# Designing a nanobody against a plasmid stabilization system protein

Target, a plasmid stabilization system protein from Bacteroidota: MKSFTVAFSPFALDDIEQAVDYYNQLQPGMGKRFSQQVYLSFTAIKRNPFFATVRYDNIRCAQVKKFPYLVHYHIDESQGIVTIIAVYSTHRSPFR

Starting nanobody, numbered sequentially: EVQLVESGGGLVQAGGSLRLSCVASGIIRESHYMAWYRQPPGNERDWVATIHFGRTKYADSVKGRFTVSRDNAKNTLYLQMNSLEPEDTATYYCWDLKHKIWGQGTLVTVSS

Modelled complex:
Amino acid sequence: MKSFTVAFSPFALDDIEQAVDYYNQLQPGMGKRFSQQVYLSFTAIKRNPFFATVRYDNIRCAQVKKFPYLVHYHIDESQGIVTIIAVYSTHRSPFR
Amino acid sequence: EVQLVESGGGLVQAGGSLRLSCVASGIIRESHYMAWYRQPPGNERDWVATIHFGRTKYADSVKGRFTVSRDNAKNTLYLQMNSLEPEDTATYYCWDLKHKIWGQGTLVTVSS
């Protein structure tokens, strides 16, 4: 089974920070719960990045459990790298 | 098969401007994640800017001076470079994530 290293696009960390700030404004501690689920999504992707199908640009999407967010990611199988492209709300259009 | 060809590089004095073009052959309208990188002489290739759909991000060293844009009708990605500095001297490369391809590069030389 291939071992993958996780890398981050220039958008990914800002996406996470913005969502954490949003959830903390709704309820103290909710941002931490969100980030924990995001981290678990990264671990699941690292373990088996092919479980989701390609959606666009050879990018796949995985649901963040309990939150309406998708992790967008890309697999470079030859280099053994999974790049986290974005962490987007399912309510936002990636085509705007 | 898709190929990327960069152009617009050249010799420019510090403070000057250049616009780089990255023209794609083939169908690129569905390429939603593209980037510019640069390789200074004798150094590693460094990230410059990325466009993901309509969102853009820039390296700190170029923020406020460089603007990435695209024209899907012309299959072209642009990099507008203003207020150029000698440290911007590099070969500039275009990257397309969908096809996992680089262009051949275009040399930018900024003299003091």
């Amino acid at each position: 089974m291939k071992s993958f290293t996780v890398a981050f696009s220039p958008f990914a960390l800002d996406d996470i920070e913005q969502a954490v700030d949003y959830y903390n404004q709704l309820q103290p501690g909710m941002g931490k719960r969100f980030s924990q689920q995001v981290y678990l999504s990264f671990t699941a992707i690292k373990r088996n990045p092919f479980f989701a199908t390609v959606r666009y640009d050879n990018i796949r999407c995985a649901q963040v459990k309990k939150f309406p967010y998708l992790v967008h990611y890309h697999i470079d199988e030859s280099q053994g790298i999974v790049t986290i492209i974005a962490v987007y709300s399912t309510h936002r259009s990636p085509f705007r | 098969e898709v190929q990327l060809v960069e152009s617009g590089g050249g010799l420019v004095q510090a403070g000057g401007s250049l616009r780089l073009s990255c023209v794609a052959s083939g169908i690129i309208r569905e390429s939603h994640y593209m980037a510019w990188y640069r390789q200074p002489p004798g150094n590693e290739r460094d990230w410059v800017a990325t466009i993901h759909f309509g969102r853009t991000k820039y390296a700190d060293s170029v923020k406020g001076r460089f603007t990435v844009s695209r024209d899907n009708a012309k299959n072209t990605l642009y990099l507008q470079m203003n207020s150029l500095e000698p440290e911007d001297t590099a070969t500039y490369y275009c990257w397309d994530l969908k096809h996992k391809i680089w262009g051949q590069g275009t040399l930018v030389t900024v003299s003091s």

Every structure and binding outcome here comes from prediction rather than measurement.

## CDR2 and the surface around target Phe11

Q: What does T50K+G54S do in the nanobody's CDR2?

A: The pair is predicted to be neutral, so the parent sequence, the best design so far, stays. Lys50 keeps threonine's contact with target Phe11 and adds a hydrogen bond to target Tyr88, but binder Tyr33 and His52 lose touch with Phe11. Gains and losses may cancel. Position 54 makes no lasting contact as glycine or serine.

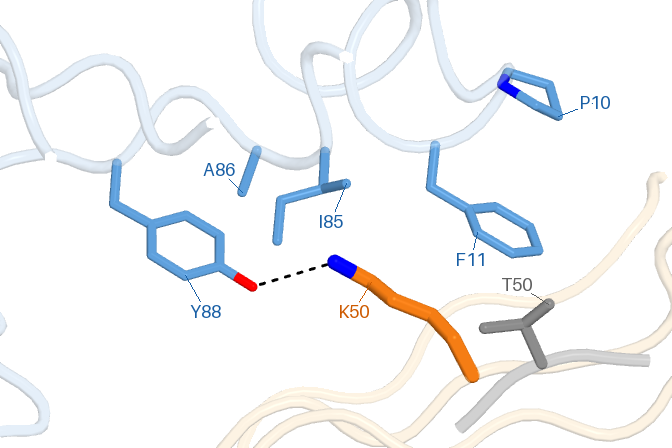
T50K near target Phe11 and Tyr88, with the old side chain gray, the new one orange and target residues blue. The close-ups each come from a single predicted structure, whose polar contacts are dashed; a bond that most other predictions lack is treated as absent in the text.

Q: How does R55T fare in the same loop?

A: It is predicted to bind far worse and is discarded. Binder Arg55 lies against target Phe11 and Tyr88, forms a salt bridge with Asp15 and hydrogen-bonds to Tyr88. Short, uncharged threonine probably cannot replace this network, and no reliable binding arrangement emerges.

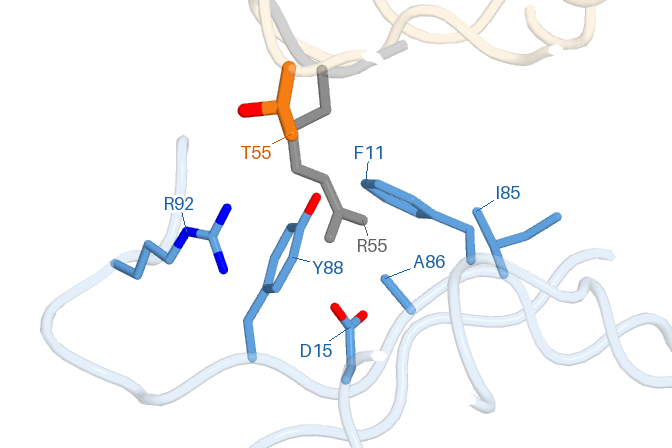
R55T with target Phe11, Asp15 and Tyr88.

Q: What about leucine at that position, R55L?

A: This change is predicted to destabilize the complex severely, so Arg55 stays. The model cannot place the variant with confidence. Leucine could in principle cover the target's aromatic rings, but it offers neither a charge for Asp15 nor a hydrogen bond for Tyr88.

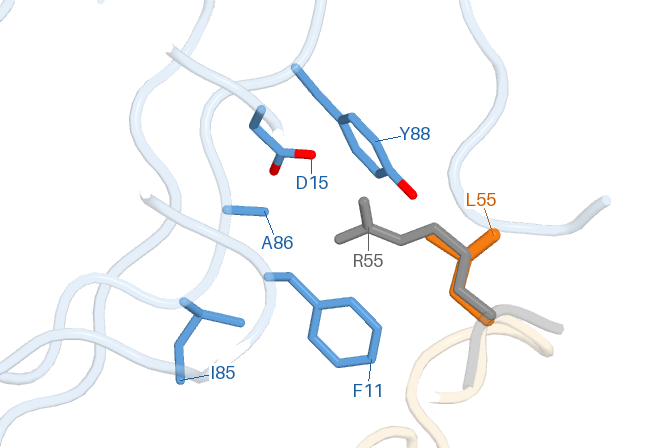
R55L laid onto the parent's pose, near target Phe11, Asp15 and Tyr88.

Q: What happens when F53Y adds a hydroxyl to a CDR2 ring?

A: The modelled interaction gets weaker, and the change is dropped. Binder Phe53 nestles against target Tyr56, Pro94 and Phe95. Tyr53 instead sits by target His74 and Ile85, hydrogen-bonding to His74, while the binder loses hydrogen bonds to target Tyr56 and Asp57. The hydroxyl seems to favor a different arrangement that sacrifices the original hydrophobic patch.

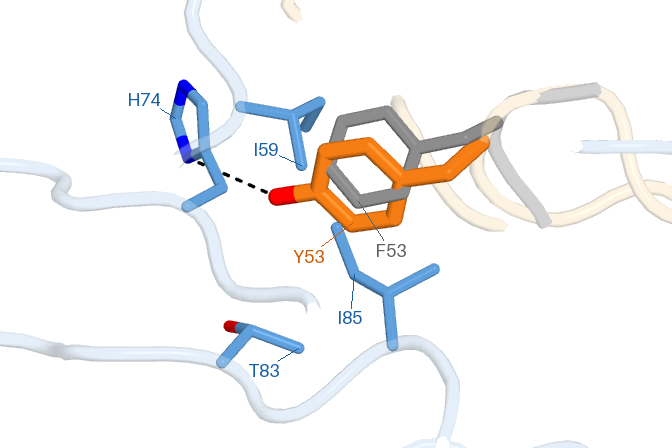
F53Y near target His74 and Ile85, with the old binder laid onto the new pose.

Q: And next door, what is the effect of H52F?

A: It is predicted to improve binding, and this variant becomes the parent sequence. Binder His52 touches target Phe11 and Ile85 and hydrogen-bonds to Tyr56. Phe52 gives up that bond, keeps the other contacts and reaches Tyr88. A nonpolar ring probably suits these hydrophobic neighbors, enough to outweigh even the loss of a backbone hydrogen bond between binder Tyr33 and target Asp57.

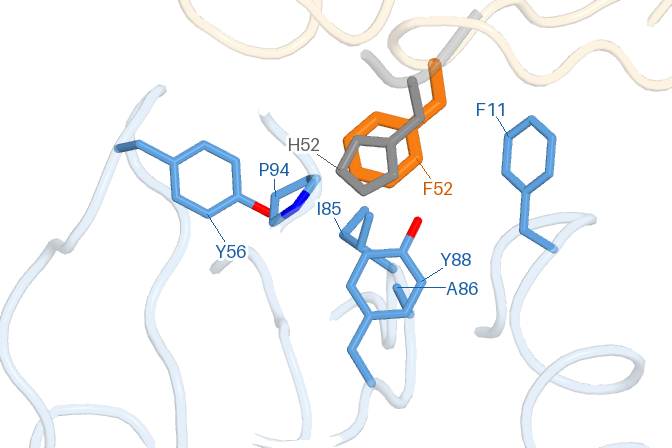
H52F among target Phe11, Tyr56, Ile85 and Tyr88.

## CDR1, CDR3 and the region of target Asp57

Q: What comes of E30G+H99N, in CDR1 and CDR3 respectively?

A: The pair is predicted to be beneficial, and both changes join the parent sequence. Binder position 30 only grazes target Asp57 before and after, and position 99 has no persistent partner either way. Removing a negative charge near an aspartate could help, but the contacts do not explain the gain, and neither change can be credited alone.

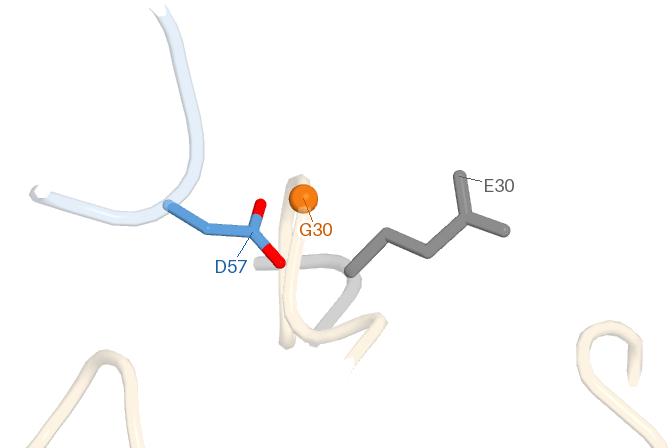
E30G beside target Asp57.

Q: Does swapping isomers with L97I matter in CDR3?

A: The variant is predicted to bind much worse, so Leu97 stays. In the parent sequence, this leucine rests against target His74 and Ile85, whereas isoleucine keeps only His74. Both are hydrophobic, which points to shape: isoleucine branches closer to the backbone and may fill the space less well.

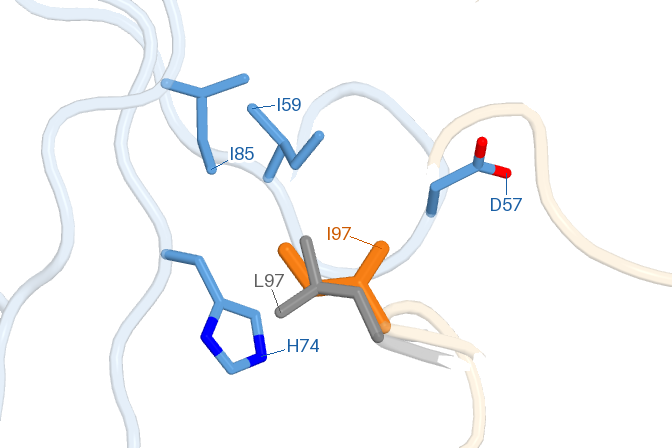
L97I with target His74 and Ile85.

Q: How does CDR1 respond to S31I+Y33H?

A: The pair is predicted to be strongly deleterious and is set aside. Binder Ser31 merely brushes target Asp57, while Tyr33 covers target Ser9, Phe11 and Ile85. The variant has no dependable modelled pose. A smaller, more polar ring at 33 is a plausible cause, but a bulky isoleucine near the aspartate could also contribute.

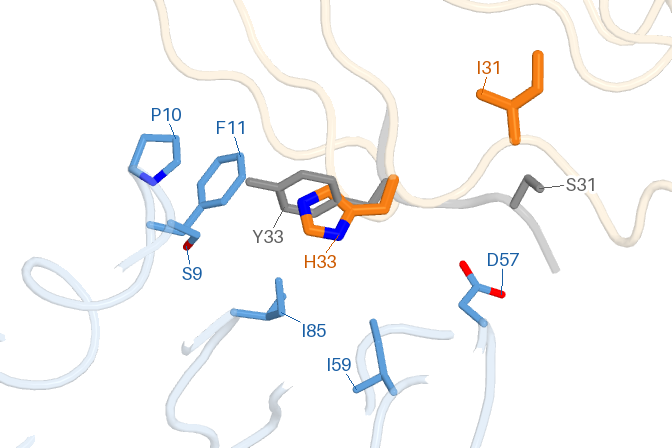
S31I+Y33H laid onto the parent's pose, near target Ser9, Phe11, Asp57 and Ile85.

## CDR2 and the target's aromatic residues

Q: What does R55K, which keeps the positive charge, do?

A: It is predicted to impair binding greatly and is not kept. Lys55 retains the salt bridge with target Asp15 and touches Phe11 and Tyr88, but lacks arginine's hydrogen bond to Tyr88. A new salt bridge between binder Lys100 and target Asp76 does not rescue it. Together with the threonine and leucine variants, this suggests that the site needs arginine's broad guanidinium group, which can engage both Asp15 and Tyr88.

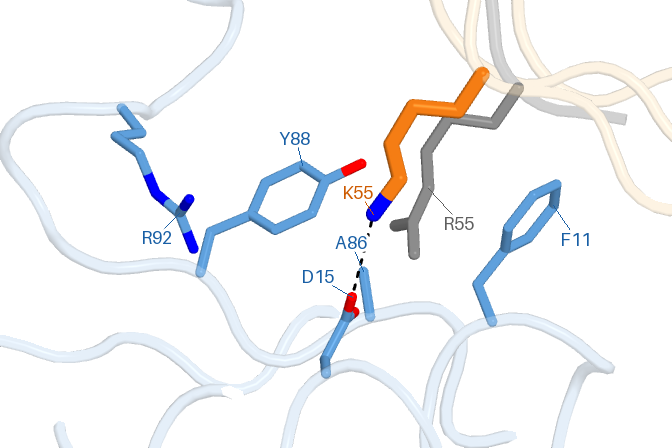
R55K with target Phe11, Asp15 and Tyr88.

Q: What if F52H restores histidine in the current parent sequence?

A: The modelled interaction gets much weaker, so Phe52 remains. Histidine touches the same target residues, Phe11, Ile85 and Tyr88, and even regains the hydrogen bond to Tyr56. The contacts alone would not suggest a loss. The likely cost is burying a polar ring among hydrophobic ones, in keeping with the earlier H52F result.

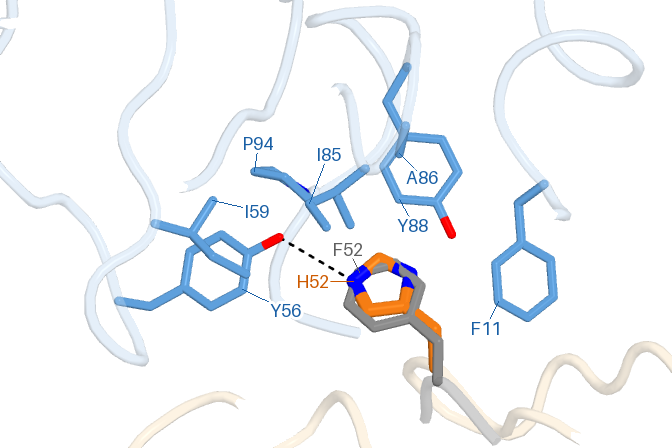
F52H among target Phe11, Tyr56, Ile85 and Tyr88.

Q: How does a flexible hydrophobic side chain fare with F53M?

A: This variant is predicted to bind worse and is passed over. Met53 keeps phenylalanine's contacts with target Tyr56 and Pro94 but loses Phe95. Considered alongside F53Y, this suggests that the patch prefers a flat ring with no polar tip.

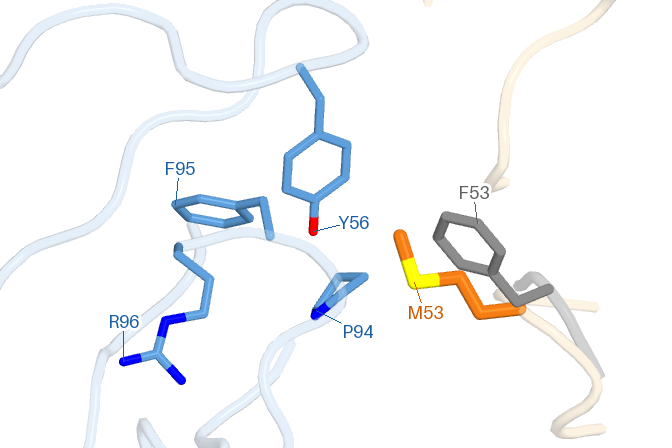
F53M beside target Tyr56, Pro94 and Phe95.

Q: What follows from T50L, at the start of CDR2?

A: The change is predicted to destabilize the complex, and Thr50 is retained. Leucine keeps the contact with target Phe11 and adds Pro10, while binder Phe52 reaches target Ala86. These added contacts do not account for the decline. Size alone is an unlikely reason, since lysine was tolerated here alongside G54S.

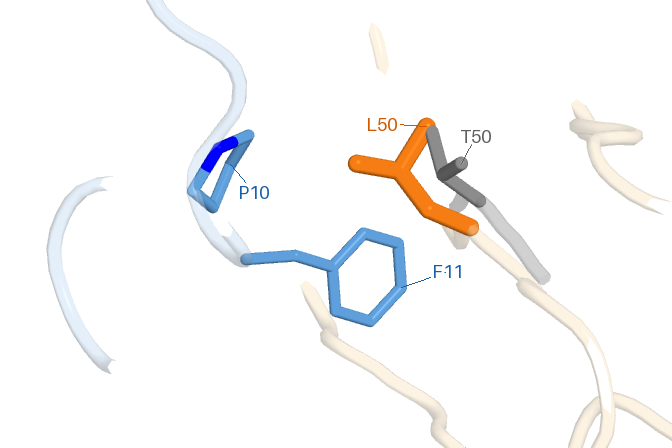
T50L next to target Pro10 and Phe11.

## CDR3 and the margins of CDR2

Q: What do two conservative changes, I51L+K98R, do together?

A: They are predicted to impair binding severely, and neither is carried forward. Binder Ile51 in CDR2 hardly meets target Phe11, while Lys98 in CDR3 lies against target Asp57 and makes a backbone hydrogen bond with Asn58. No trustworthy pose emerges for the variant. Leucine might reshape CDR2, or arginine might fit poorly, but the two effects cannot be separated.

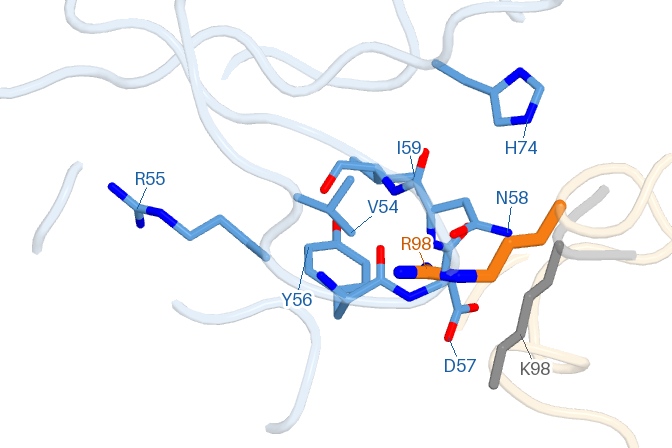
K98R laid onto the parent's pose, near target Asp57 and Asn58.

Q: What is the result of shortening a CDR3 side chain with K100S?

A: The variant is predicted to bind better and becomes the parent sequence. Binder Lys100 leans on target His74 and Asp76, whereas serine only skims them. Reduced contact does not itself explain the gain. Perhaps confining a long, flexible, charged side chain here costs more than its contacts return.

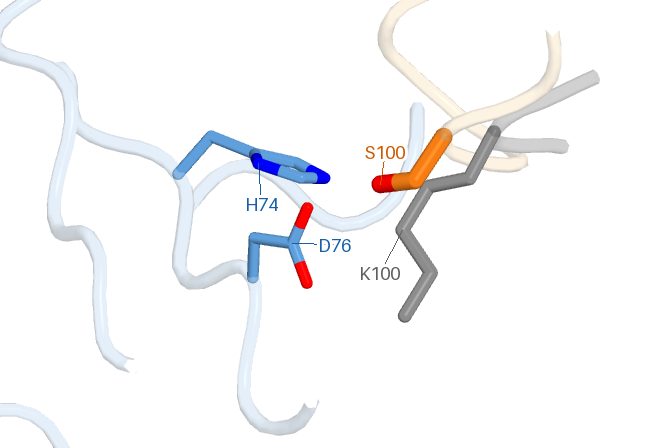
K100S near target His74 and Asp76.

Q: What happens when K98G removes a CDR3 side chain altogether?

A: The change is predicted to be neutral, so the parent sequence keeps Lys98. Glycine gives up the packing against target Asp57 and Asn58, but preserves the backbone hydrogen bond to Asn58 and adds one to His74. Binder Leu97 trades target Ile59 for Thr83. Position 98 appears to work largely through its backbone.

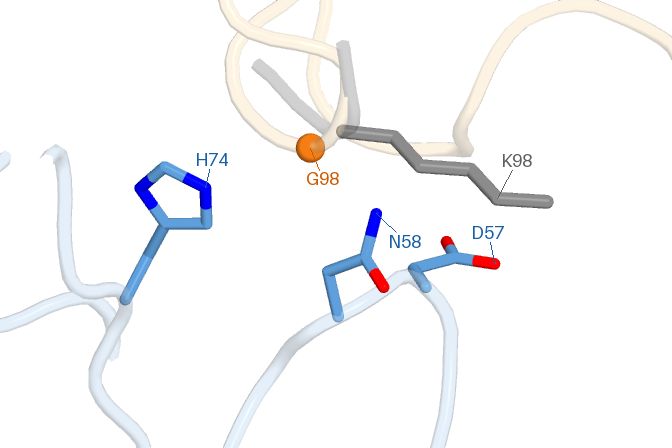
K98G with target Asp57, Asn58 and His74.

Q: How does G54D, a negative charge in CDR2, fare?

A: This too is predicted to be neutral, and it is not adopted. Binder Gly54 has no consistent target contact, and aspartate only just reaches target Arg96. The opposite charges probably meet too loosely to matter.

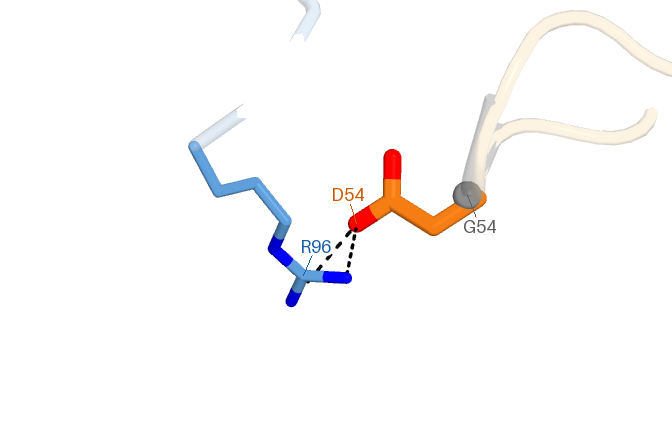
G54D near target Arg96.

## The whole interface

The best design carries E30G+H52F+H99N+K100S. It is predicted to bind far better than the starting nanobody, and its interface is modelled with confidence.

Final sequence: EVQLVESGGGLVQAGGSLRLSCVASGIIRGSHYMAWYRQPPGNERDWVATIFFGRTKYADSVKGRFTVSRDNAKNTLYLQMNSLEPEDTATYYCWDLKNSIWGQGTLVTVSS

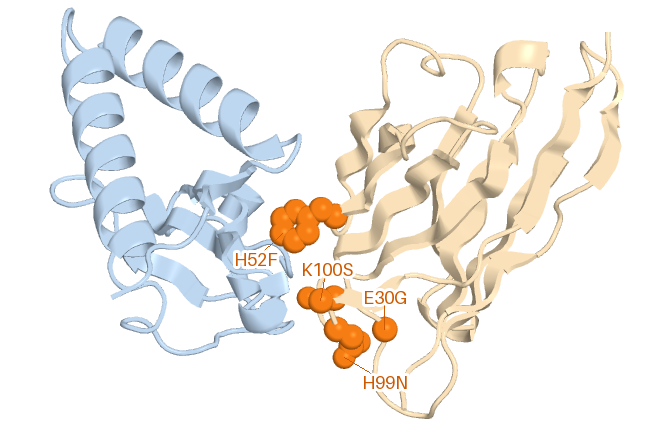
The final complex, with the target pale blue, the binder pale orange and side chains that differ from the start as orange spheres.

The predictions favor a hydrophobic center with carefully fitted side chains. Binder position 52 does best as phenylalanine, against target Phe11, Tyr56, Ile85 and Tyr88. Position 53 also favors phenylalanine, facing target Tyr56, Pro94 and Phe95, and position 97 favors leucine, against target Ile59, His74 and Ile85. Binder Tyr33, Trp47 and Thr50 cover the target's Ser9 to Phe11 stretch, though only Thr50 was varied on its own.

Around that center, the predictions favor arginine at binder position 55, linking target Asp15 and Tyr88. Binder Lys57, never varied, pairs with target Asp14, while His32 and the backbone of position 98 hydrogen-bond to target Asp57 and Asn58 respectively. Serine is preferred to lysine at binder position 100, and position 54 looks permissive.

The predictions argue against histidine at 52, tyrosine or methionine at 53, isoleucine at 97, leucine at 50 and every tested replacement for Arg55, as well as the pairs S31I+Y33H and I51L+K98R. On this surface, neither a chemically similar side chain nor an extra hydrogen bond guarantees that predicted binding is preserved.